# Redesigning a minibinder against a DrrA-like C-terminal domain

One leucine in the target did double duty: its backbone paired with the starting binder's third strand, while its side chain lay against both that strand and the binder's helix. The target was the daunorubicin resistance ATP-binding protein DrrA1-3-like C-terminal domain-containing protein from Nitrososphaerota.

Target sequence: MDLGKIVAEGSPEDLKNRYGPKAVIDVELSKPPEEPEVVVEKVKQYASGDGVIYRNGGLRVHVNDPDIASPKIVSEMVGMGVGLKTLKITTPTLEDVFLRLTGRRLIEE

Starting 74-residue binder: NHRVETYILIVTDKGRKLRVRIVIEIETDENGDGETTATITLLPTEDGRPYTDEEILVAMLDALPAVKLIKAAQ

In silico complex, binder last:
């Protein structure tokens, strides 16, 4: 029974930190790396879990705290000589946390 | 939503001034507590030369605190 269970309590920020999807950092490269798997492996040290994906000339990194991870990822990638063009940081919504935990929308459709 | 085009001034080599043109965009879901996306984009140099590693590093690292402050003001 999913609708009646109490899943989590806390402030909106606390819920995002404890149970929500981590922030996402998308990095657009100005040129393709010679060895994308090496870039992925180096950046994994700053990611949450195995949350690094290379696709279409860009890197998507799932991180716990983008304020801590962003400068480290930038420094690592520049140090590898990959050309950075765009850094995009996406922070999840409270609705996304609620849906992930319960499978229901927070607000009426 | 908030879009700023500006530049980061880099003083290197004991006085050489370099400019990195950037765009910072912050977009928040219309509902006010929705998903927030902050984008830092390096605009091409006016003469077409690629930015150096130092220019990229300094510009990105200098832009990150500004992104944090702008998000906090939302």
């Amino acid at each position: 029974m999913d609708l009646g269970k109490i899943v989590a309590e806390g402030s909106p920020e606390d819920l995002k930190n404890r149970y929500g999807p981590k922030a996402v950092i998308d990095v657009e490269l100005s040129k393709p790396p010679e060895e994308p798997e090496v870039v992925v492996e180096k950046v994994k040290q700053y990611a949450s879990g195995d949350g690094v994906i290379y696709r279409n000339g860009g890197l998507r990194v799932h991180v716990n705290d983008p304020d801590i991870a962003s400068p480290k990822i930038v420094s690592e990638m520049v140090g590898m000589g990959v050309g950075l063009k765009t850094l995009k940081i996406t922070t999840p919504t409270l609705e996304d946390v609620f849906l992930r935990l319960t499978g229901r929308r927070l607000i009426e459709e | 939503n908030h879009r700023v085009e500006t530049y980061i001034l880099i003083v290197t080599d004991k006085g050489r001034k370099l400019r990195v043109r950037i765009v910072i965009e912050i977009e928040t879901d219309e509902n006010g507590d929705g998903e927030t996306t902050a984008t830092i984009t390096l605009l091409p140099t006016e003469d077409g030369r690629p930015y150096t590693d130092e220019e990229i590093l300094v510009a990105m690292l200098d832009a990150l605190p500004a992104v944090k402050l702008i998000k906090a003001a939302q």

The binder's strand ran alongside target residues Lys85 to Thr91, including that leucine, Leu87. Its helix covered the target helix from Asp67 to Val78. All structures and outcomes here were predictions, with no experimental measurements behind them. Every mutation was in the binder, and each mutant was built from the best design so far.

## 1. T36S + I56L

Thr36 made a backbone hydrogen bond to target Thr91, and Ile56, in the helix, rested against target Leu84. The mutant was predicted to engage the target less strongly than the starting design, which was kept. Ser36 preserved the bond, but Leu56 only grazed Leu84 and its neighbors. Looser packing or serine's lower strand propensity may have been responsible.

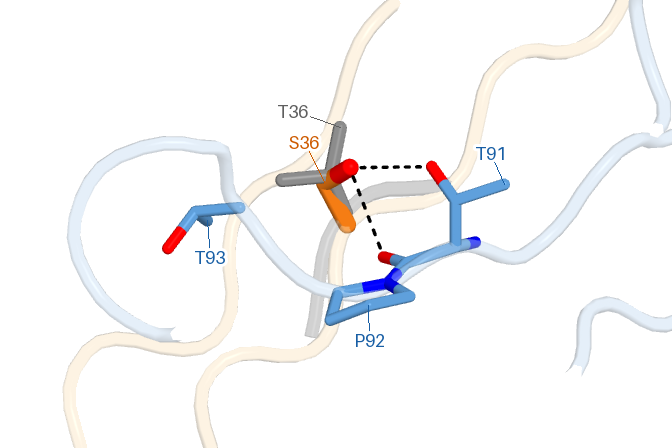
T36S near target Thr91, Pro92 and Thr93, with the old binder laid onto the new pose (old side chain gray, new orange, target residues blue). In every panel, a dashed line is a polar contact in that particular model; some don't hold up in repeat predictions, and the text doesn't count them.

## 2. G34S + I40P + T41N + M60N

Gly34 and Thr41 lightly touched the target, Ile40 bonded to and packed against target Leu87, and Met60 contacted target Val74, Thr86 and Leu87. The computed verdict was strongly detrimental. No reliable complex emerged. Proline lacks the amide hydrogen used in strand pairing, and asparagine is polar for so greasy a site, making both plausible causes.

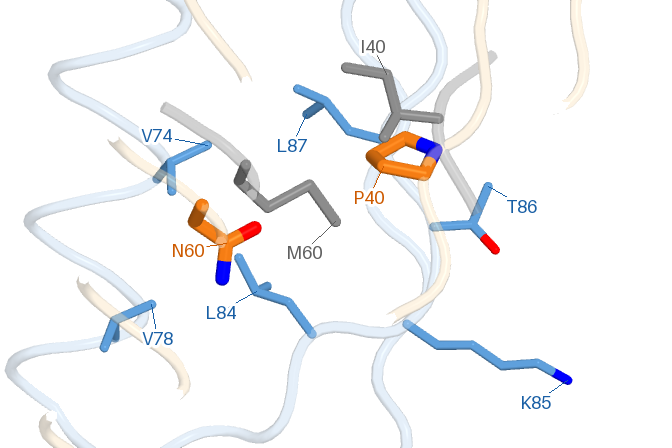
M60N and I40P laid onto the earlier pose, near target Val74, Thr86 and Leu87.

## 3. K17G + T36V + I56T

Lys17, in the second strand, had no lasting target contact, while Thr36 paired with target Thr91 and Ile56 met target Leu84. As a result of these mutations, predicted affinity increased, and all three were carried forward. Val36 and Thr56 kept the same partners and Gly17 gained none, so the contacts did not explain the improvement.

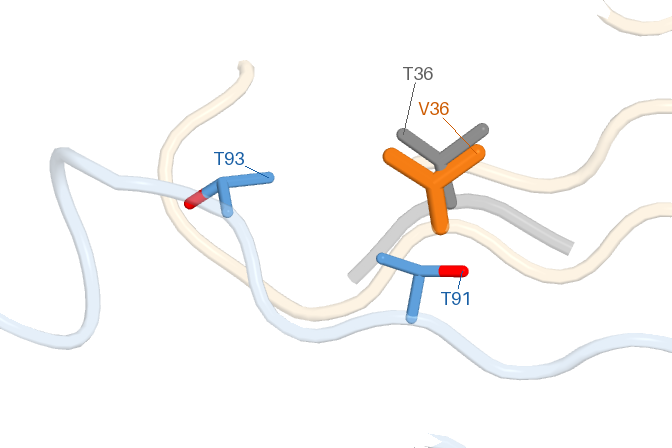
T36V beside target Thr91 and Thr93.

## 4. D33S + L42E + L64I

Asp33 brushed target Thr93, Glu95 and Asp96, Leu42 paired with the backbone of target Lys85, and Leu64 lay against target Ser70 and Pro71. Taken as a whole, this mutant was expected to bind far less tightly than the best design so far. It could not be placed with confidence. Branching near the helix backbone at 64, or a new charge at 42, may have disturbed the fit.

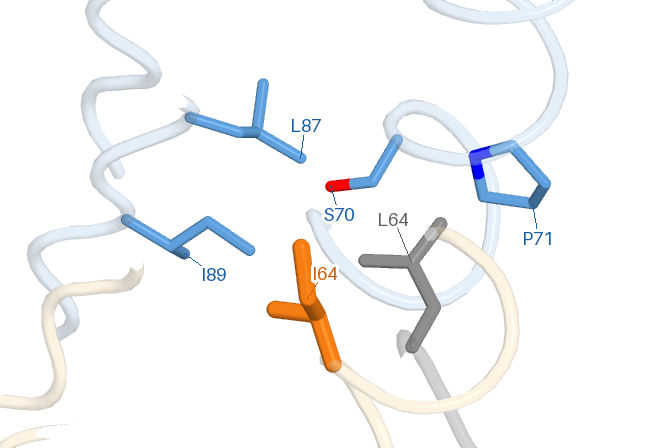
L64I laid onto the earlier pose, near target Ser70, Pro71, Leu87 and Ile89.

## 5. D33E + E35I + V36T + K68R

Asp33 skimmed the target around Glu95, while Glu35, Val36 and Lys68 met target Thr90, Thr91 and Asp67, respectively. Applied to this binder, the set was predicted to be detrimental to binding. Glu33 gained a salt bridge to target Arg100, and binder Gly34 a backbone bond to target Thr93, but Ile35 made only glancing contact. Positions 36 and 68 kept their partners. The added bonds apparently did not cover the costs.

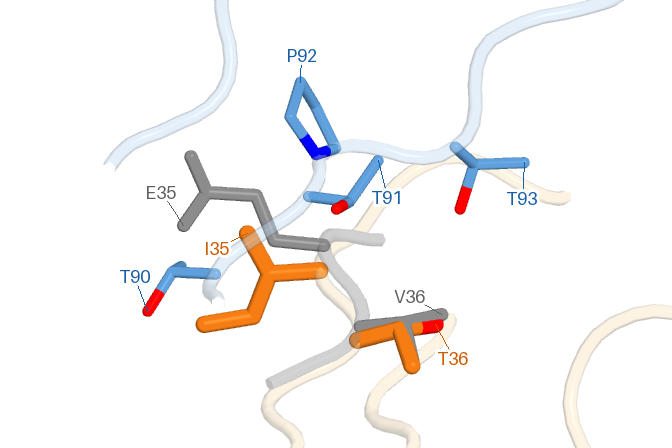
E35I and V36T beside target Thr90 through Thr93.

## 6. D53E + T56N + L57M + K68I

Along the helix, Asp53 touched target Val78, Thr56 target Leu84, Leu57 target Ser75 and Val78, and Lys68 target Asp67. Were these mutations adopted, the prediction ran, the target would be held much more weakly. Asn56 added a hydrogen bond to the Leu84 backbone, but Met57 lost Ser75. Ile68 still met Asp67, without a complementary charge, although binder Lys71 now supplied one. The changes at 57 and 68 were possible causes.

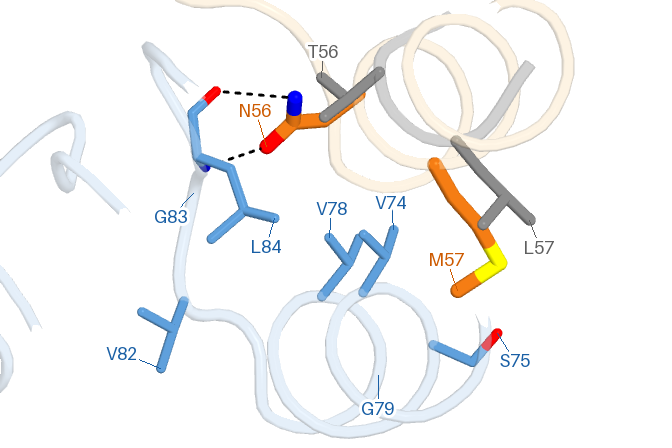
T56N and L57M near target Ser75, Val78 and Leu84.

## 7. G34N + A38N + D53E + L57M

The backbones of Gly34 and Ala38 bonded to target Thr93 and Ile89, while Asp53 and Leu57 shared target Val78. The mutant was modelled as engaging the target far less strongly than the best design so far. Asn38 kept its bond, Asn34 lost its own, and Met57 again gave up target Ser75. Those losses may have loosened both strand and helix.

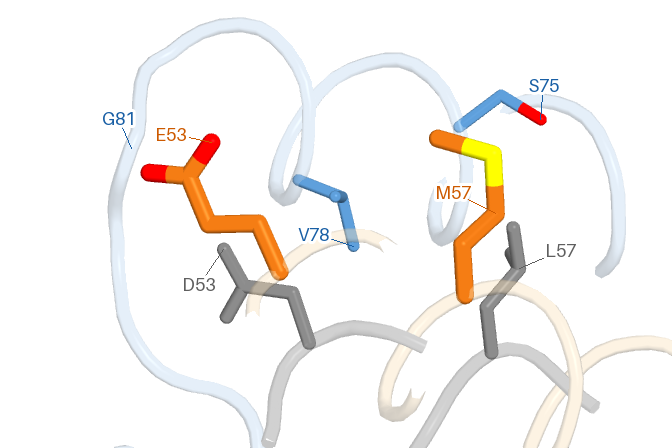
L57M and D53E near target Ser75, Val78 and Gly81, with the old binder laid onto the new pose.

## 8. E35H + L64Q + K68R

Glu35 leaned on target Thr90, Leu64 on target Ser70 and Pro71, and Lys68 on target Asp67. The prediction judged this mutant severely detrimental. No dependable binding arrangement was found. Glutamine's polar amide probably suited the proline ring less well than leucine did, although that mutation was not tested alone.

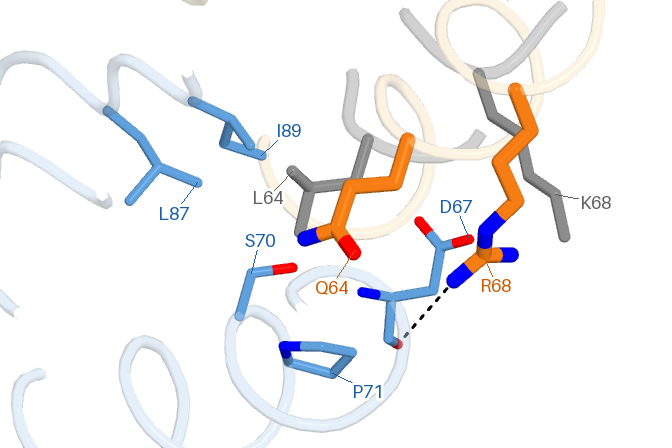
L64Q and K68R near target Asp67, Ser70 and Pro71.

## 9. E35V + A38D

Glu35 contacted target Thr90, and Ala38 paired with target Ile89 in the middle of the strand. With these mutations, computed affinity fell sharply. The complex was too uncertain to give contacts. Aspartate was the likelier culprit, because it forms strands poorly and its charge is costly to bury.

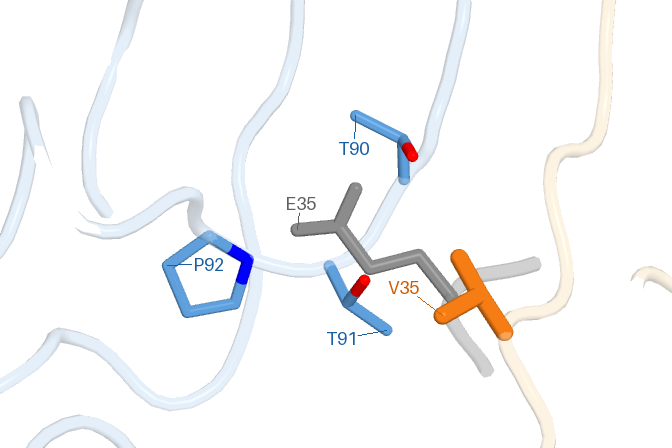
E35V beside target Thr90, Thr91 and Pro92.

## 10. A38D + M60F

Ala38 bonded to target Ile89, and Met60 reached target Val74, Thr86 and Leu87. Considered together, the mutations were expected to make binding far weaker. Again no trustworthy complex formed. Two large losses sharing A38D cast suspicion on the aspartate and left the effect of Phe60 unresolved.

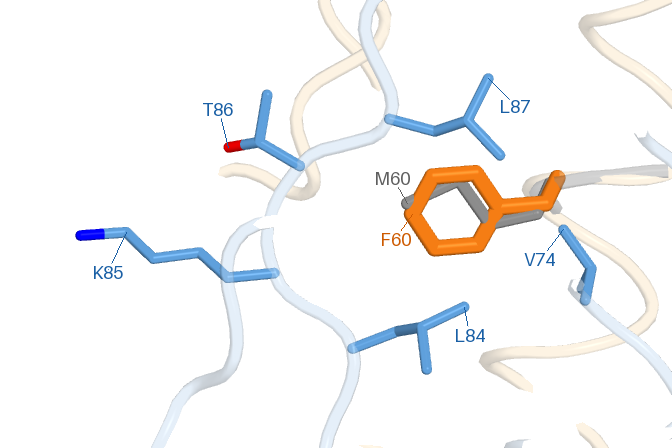
M60F near target Val74, Leu84 and Leu87.

## 11. T37Y + T56V + L64V

Thr37 lay beside target Lys88, Thr56 beside target Leu84, and Leu64 against target Ser70 and Pro71. In this binder, the combination was predicted to be very harmful to binding. Its position on the target was uncertain. Valine is shorter than leucine and less suited to helices, so Val64 may have fallen short, though the bulky Tyr37 could also have interfered.

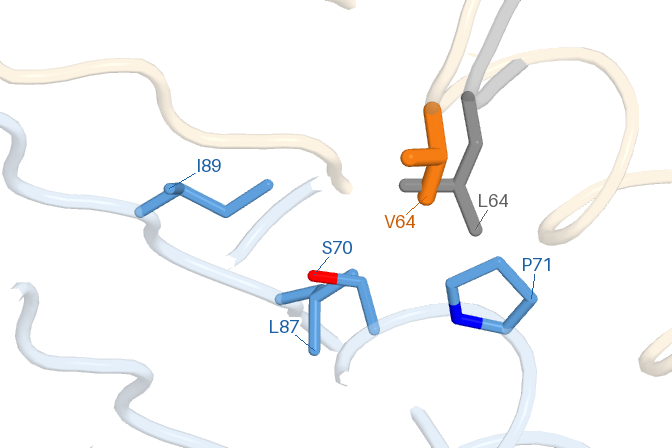
L64V near target Ser70, Pro71, Leu87 and Ile89.

## 12. L42P + T56A + M60R

Leu42 paired with target Lys85, Thr56 touched target Leu84, and Met60 sat against target Val74 and Leu87. Had this mutant been adopted, its expected hold on the target would have been far weaker. No convincing complex resulted. Proline probably disrupted strand pairing, while arginine would have brought charge into a nonpolar patch.

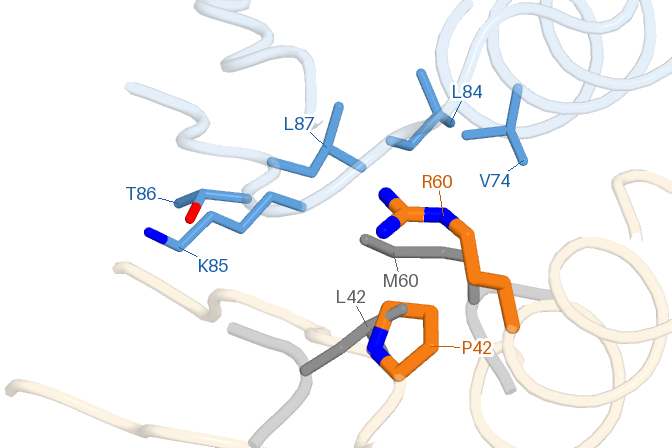
M60R and L42P laid onto the earlier pose, near target Val74, Lys85 and Leu87.

## 13. G34L + L61V

Gly34 hydrogen-bonded to target Thr93, and Leu61 covered target Pro71. The mutant was predicted to engage the target much less strongly than the best design so far. The binder shifted, Leu34 lost the bond, and Val61 merely brushed target Val74. Adding bulk at 34 while shortening 61 may have unseated it.

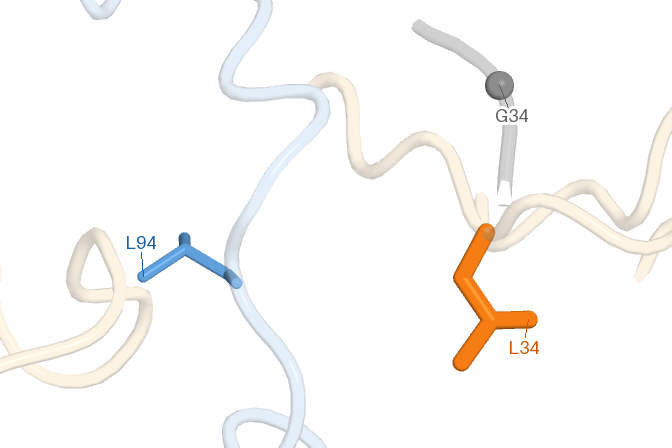
G34L near target Leu94, with the old binder laid onto the new pose.

## 14. D33G + T56I + L61R

Asp33 grazed the target near Glu95, Thr56 met target Leu84, and Leu61 met target Pro71. The computed verdict was a large loss. Ile56 reached target Val78 as well as Leu84, but neither Gly33 nor Arg61 held a lasting contact. As with Val61, losing nonpolar packing against Pro71 was a likely cost.

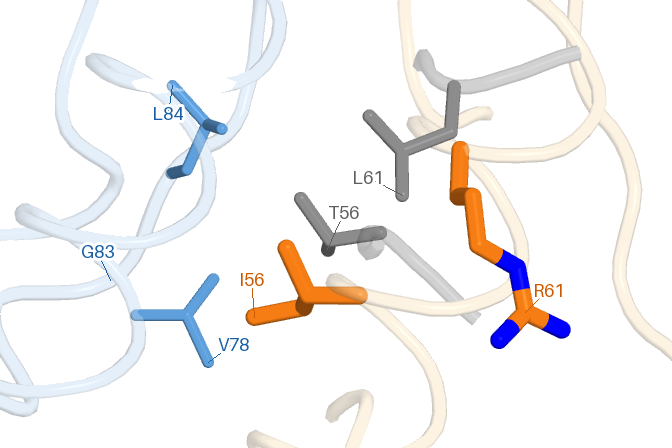
T56I and L61R with target Val78, Gly83 and Leu84, the old binder laid onto the new pose.

## 15. E35M + L42Y + L57Y

Glu35 touched target Thr90, Leu42 bonded to target Lys85, and Leu57 spanned target Ser75 and Val78. Following these mutations, predicted affinity dropped steeply. Met35 broadened its contacts and Tyr57 kept leucine's partners, but Tyr42 lost the backbone bond. Binder Thr56 and Met60 also lost target Leu84 and Thr86, respectively, suggesting that the tyrosines pried this end open.

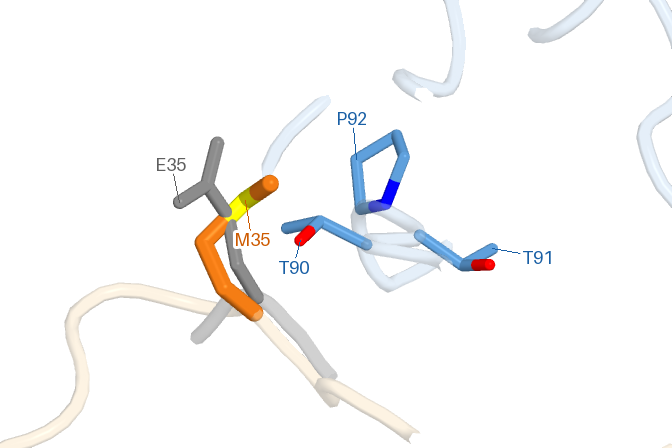
E35M beside target Thr90, Thr91 and Pro92.

## 16. E35Y + T39F

Glu35 rested on target Thr90, while Thr39 only skimmed target Thr86 to Lys88. Taken by itself, this mutant was expected to bind less tightly than the best design so far. Yet Tyr35 added target Pro92, Phe39 settled against Lys88, and new hydrogen bonds appeared along the strand. The contacts did not account for the decline.

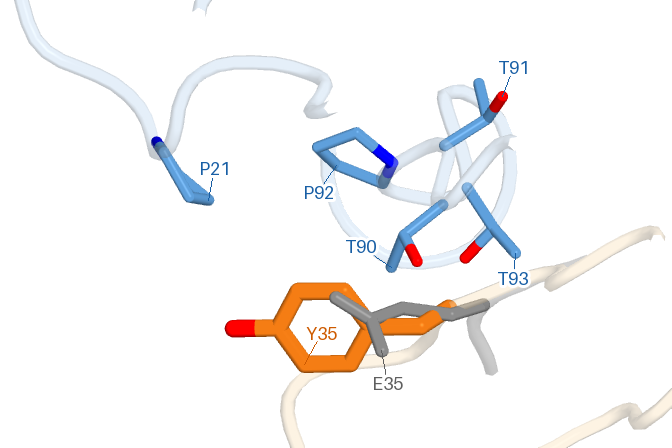
E35Y near target Pro21, Thr90 and Pro92.

## 17. A38F + I40Q + M60V + L64T

Ala38 and Ile40 paired with target Ile89 and Leu87, Met60 also lay against Leu87, and Leu64 met target Ser70 and Pro71. Applied together, the mutations were predicted to be highly detrimental to binding. No credible placement emerged. Smaller or more polar residues at 40, 60 and 64 probably eroded the hydrophobic center, and Phe38 may have crowded it.

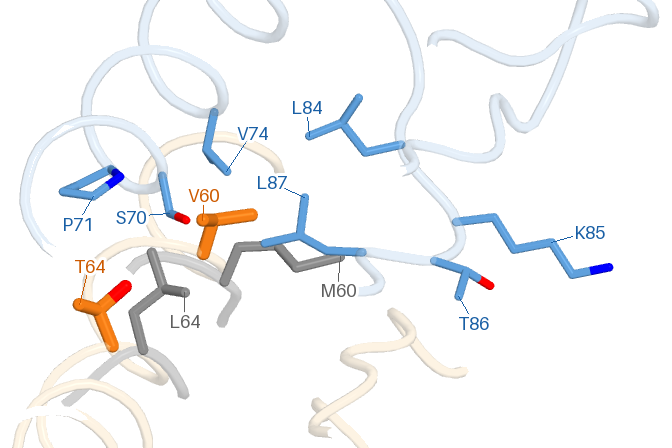
M60V and L64T laid onto the earlier pose, near target Pro71, Val74 and Leu87.

## 18. I8L + T45S + M60F + L69A

Ile8 in the first strand, Thr45 in a loop and Leu69 in the helix had no persistent target contacts, whereas Met60 touched target Val74, Thr86 and Leu87. With this set adopted, the target was expected to be held more tightly, and all four mutations were carried forward. Phe60 kept methionine's partners and added target Leu84, which binder Thr56 released. Binder Lys71 gained a salt bridge to target Asp67. The ring plausibly filled the nonpolar patch better, although the other mutations may have contributed. This also strengthened the case against A38D in mutant 10.

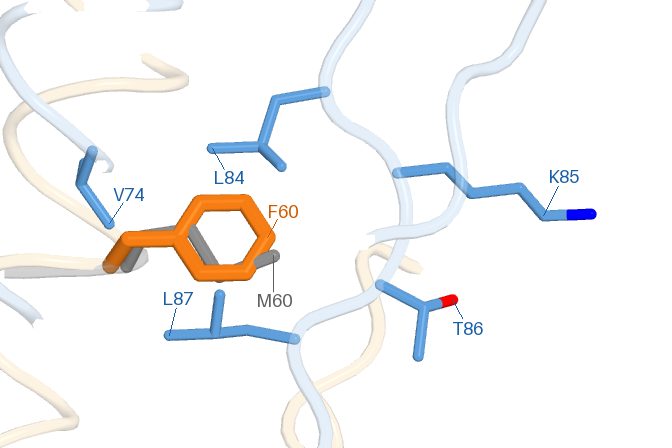
M60F among target Val74 and Leu84 through Leu87.

## 19. E35V + V36E

Glu35 lay against target Thr90, and Val36 paired with target Thr91. The mutant was predicted to engage the target more strongly than the best design so far, and both mutations were kept. Each position retained its partner. Binder Gly34 gained backbone pairing with target Thr93, Phe60 reached target Lys85, and Lys68 took over the salt bridge to target Asp67. Binder Asp53 and Lys71 lost their contacts. Moving the glutamate one place put its charge on the opposite face of the strand, which may have improved the seating.

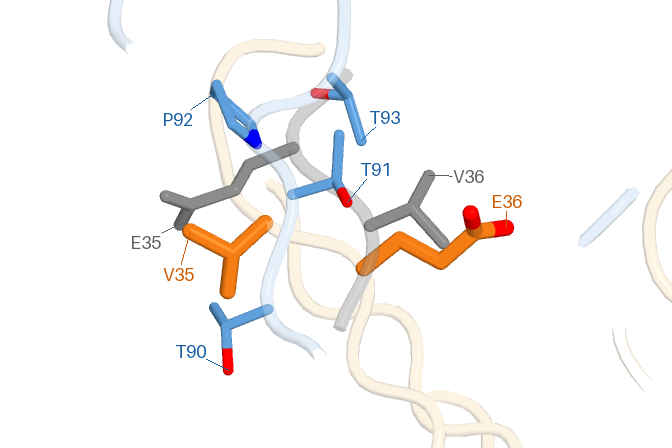
E35V and V36E beside target Thr90 through Thr93, with the old binder laid onto the new pose.

## The final design and what the target wants

Mutant 19 was the best overall, with predicted binding far better than that of the start. It carried I8L + K17G + E35V + T36E + T45S + I56T + M60F + L69A.

Final sequence: NHRVETYLLIVTDKGRGLRVRIVIEIETDENGDGVETATITLLPSEDGRPYTDEETLVAFLDALPAVKAIKAAQ

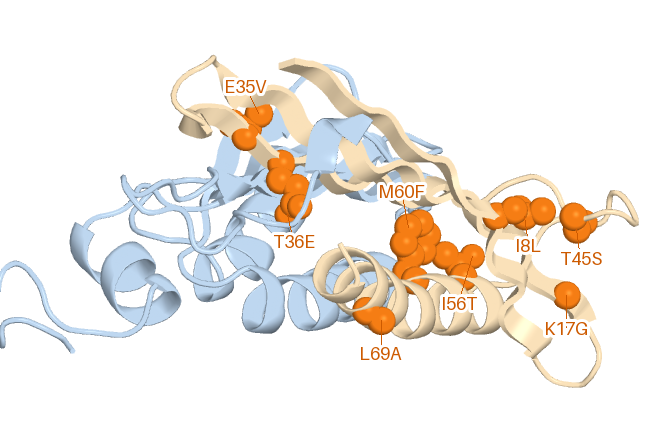
The final complex, with the target pale blue, the binder pale orange and side chains that differ from the start as orange spheres.

The predictions favored an unbroken binder strand, with the backbones of positions 34, 36, 38, 40 and 42 paired to target Thr93, Thr91, Ile89, Leu87 and Lys85. The preferred strand had glycine at 34, alanine at 38, and aliphatic side chains at 40 and 42. Valine at 35, against target Thr90, was favored together with glutamate at 36.

On the binder's helix, they favored phenylalanine at 60 against target Val74, Leu84 and Leu87, leucines at 57, 61 and 64 along the target helix, and lysine at 68 opposite target Asp67.

They disfavored mutants with proline in the paired strand, larger residues at 34 or 38 (especially Asp38), or shorter, polar or charged residues at 60, 61 and 64. Extra contacts alone did not ensure better predicted binding. Because mutations always came in groups, each of these single-position preferences remained an inference.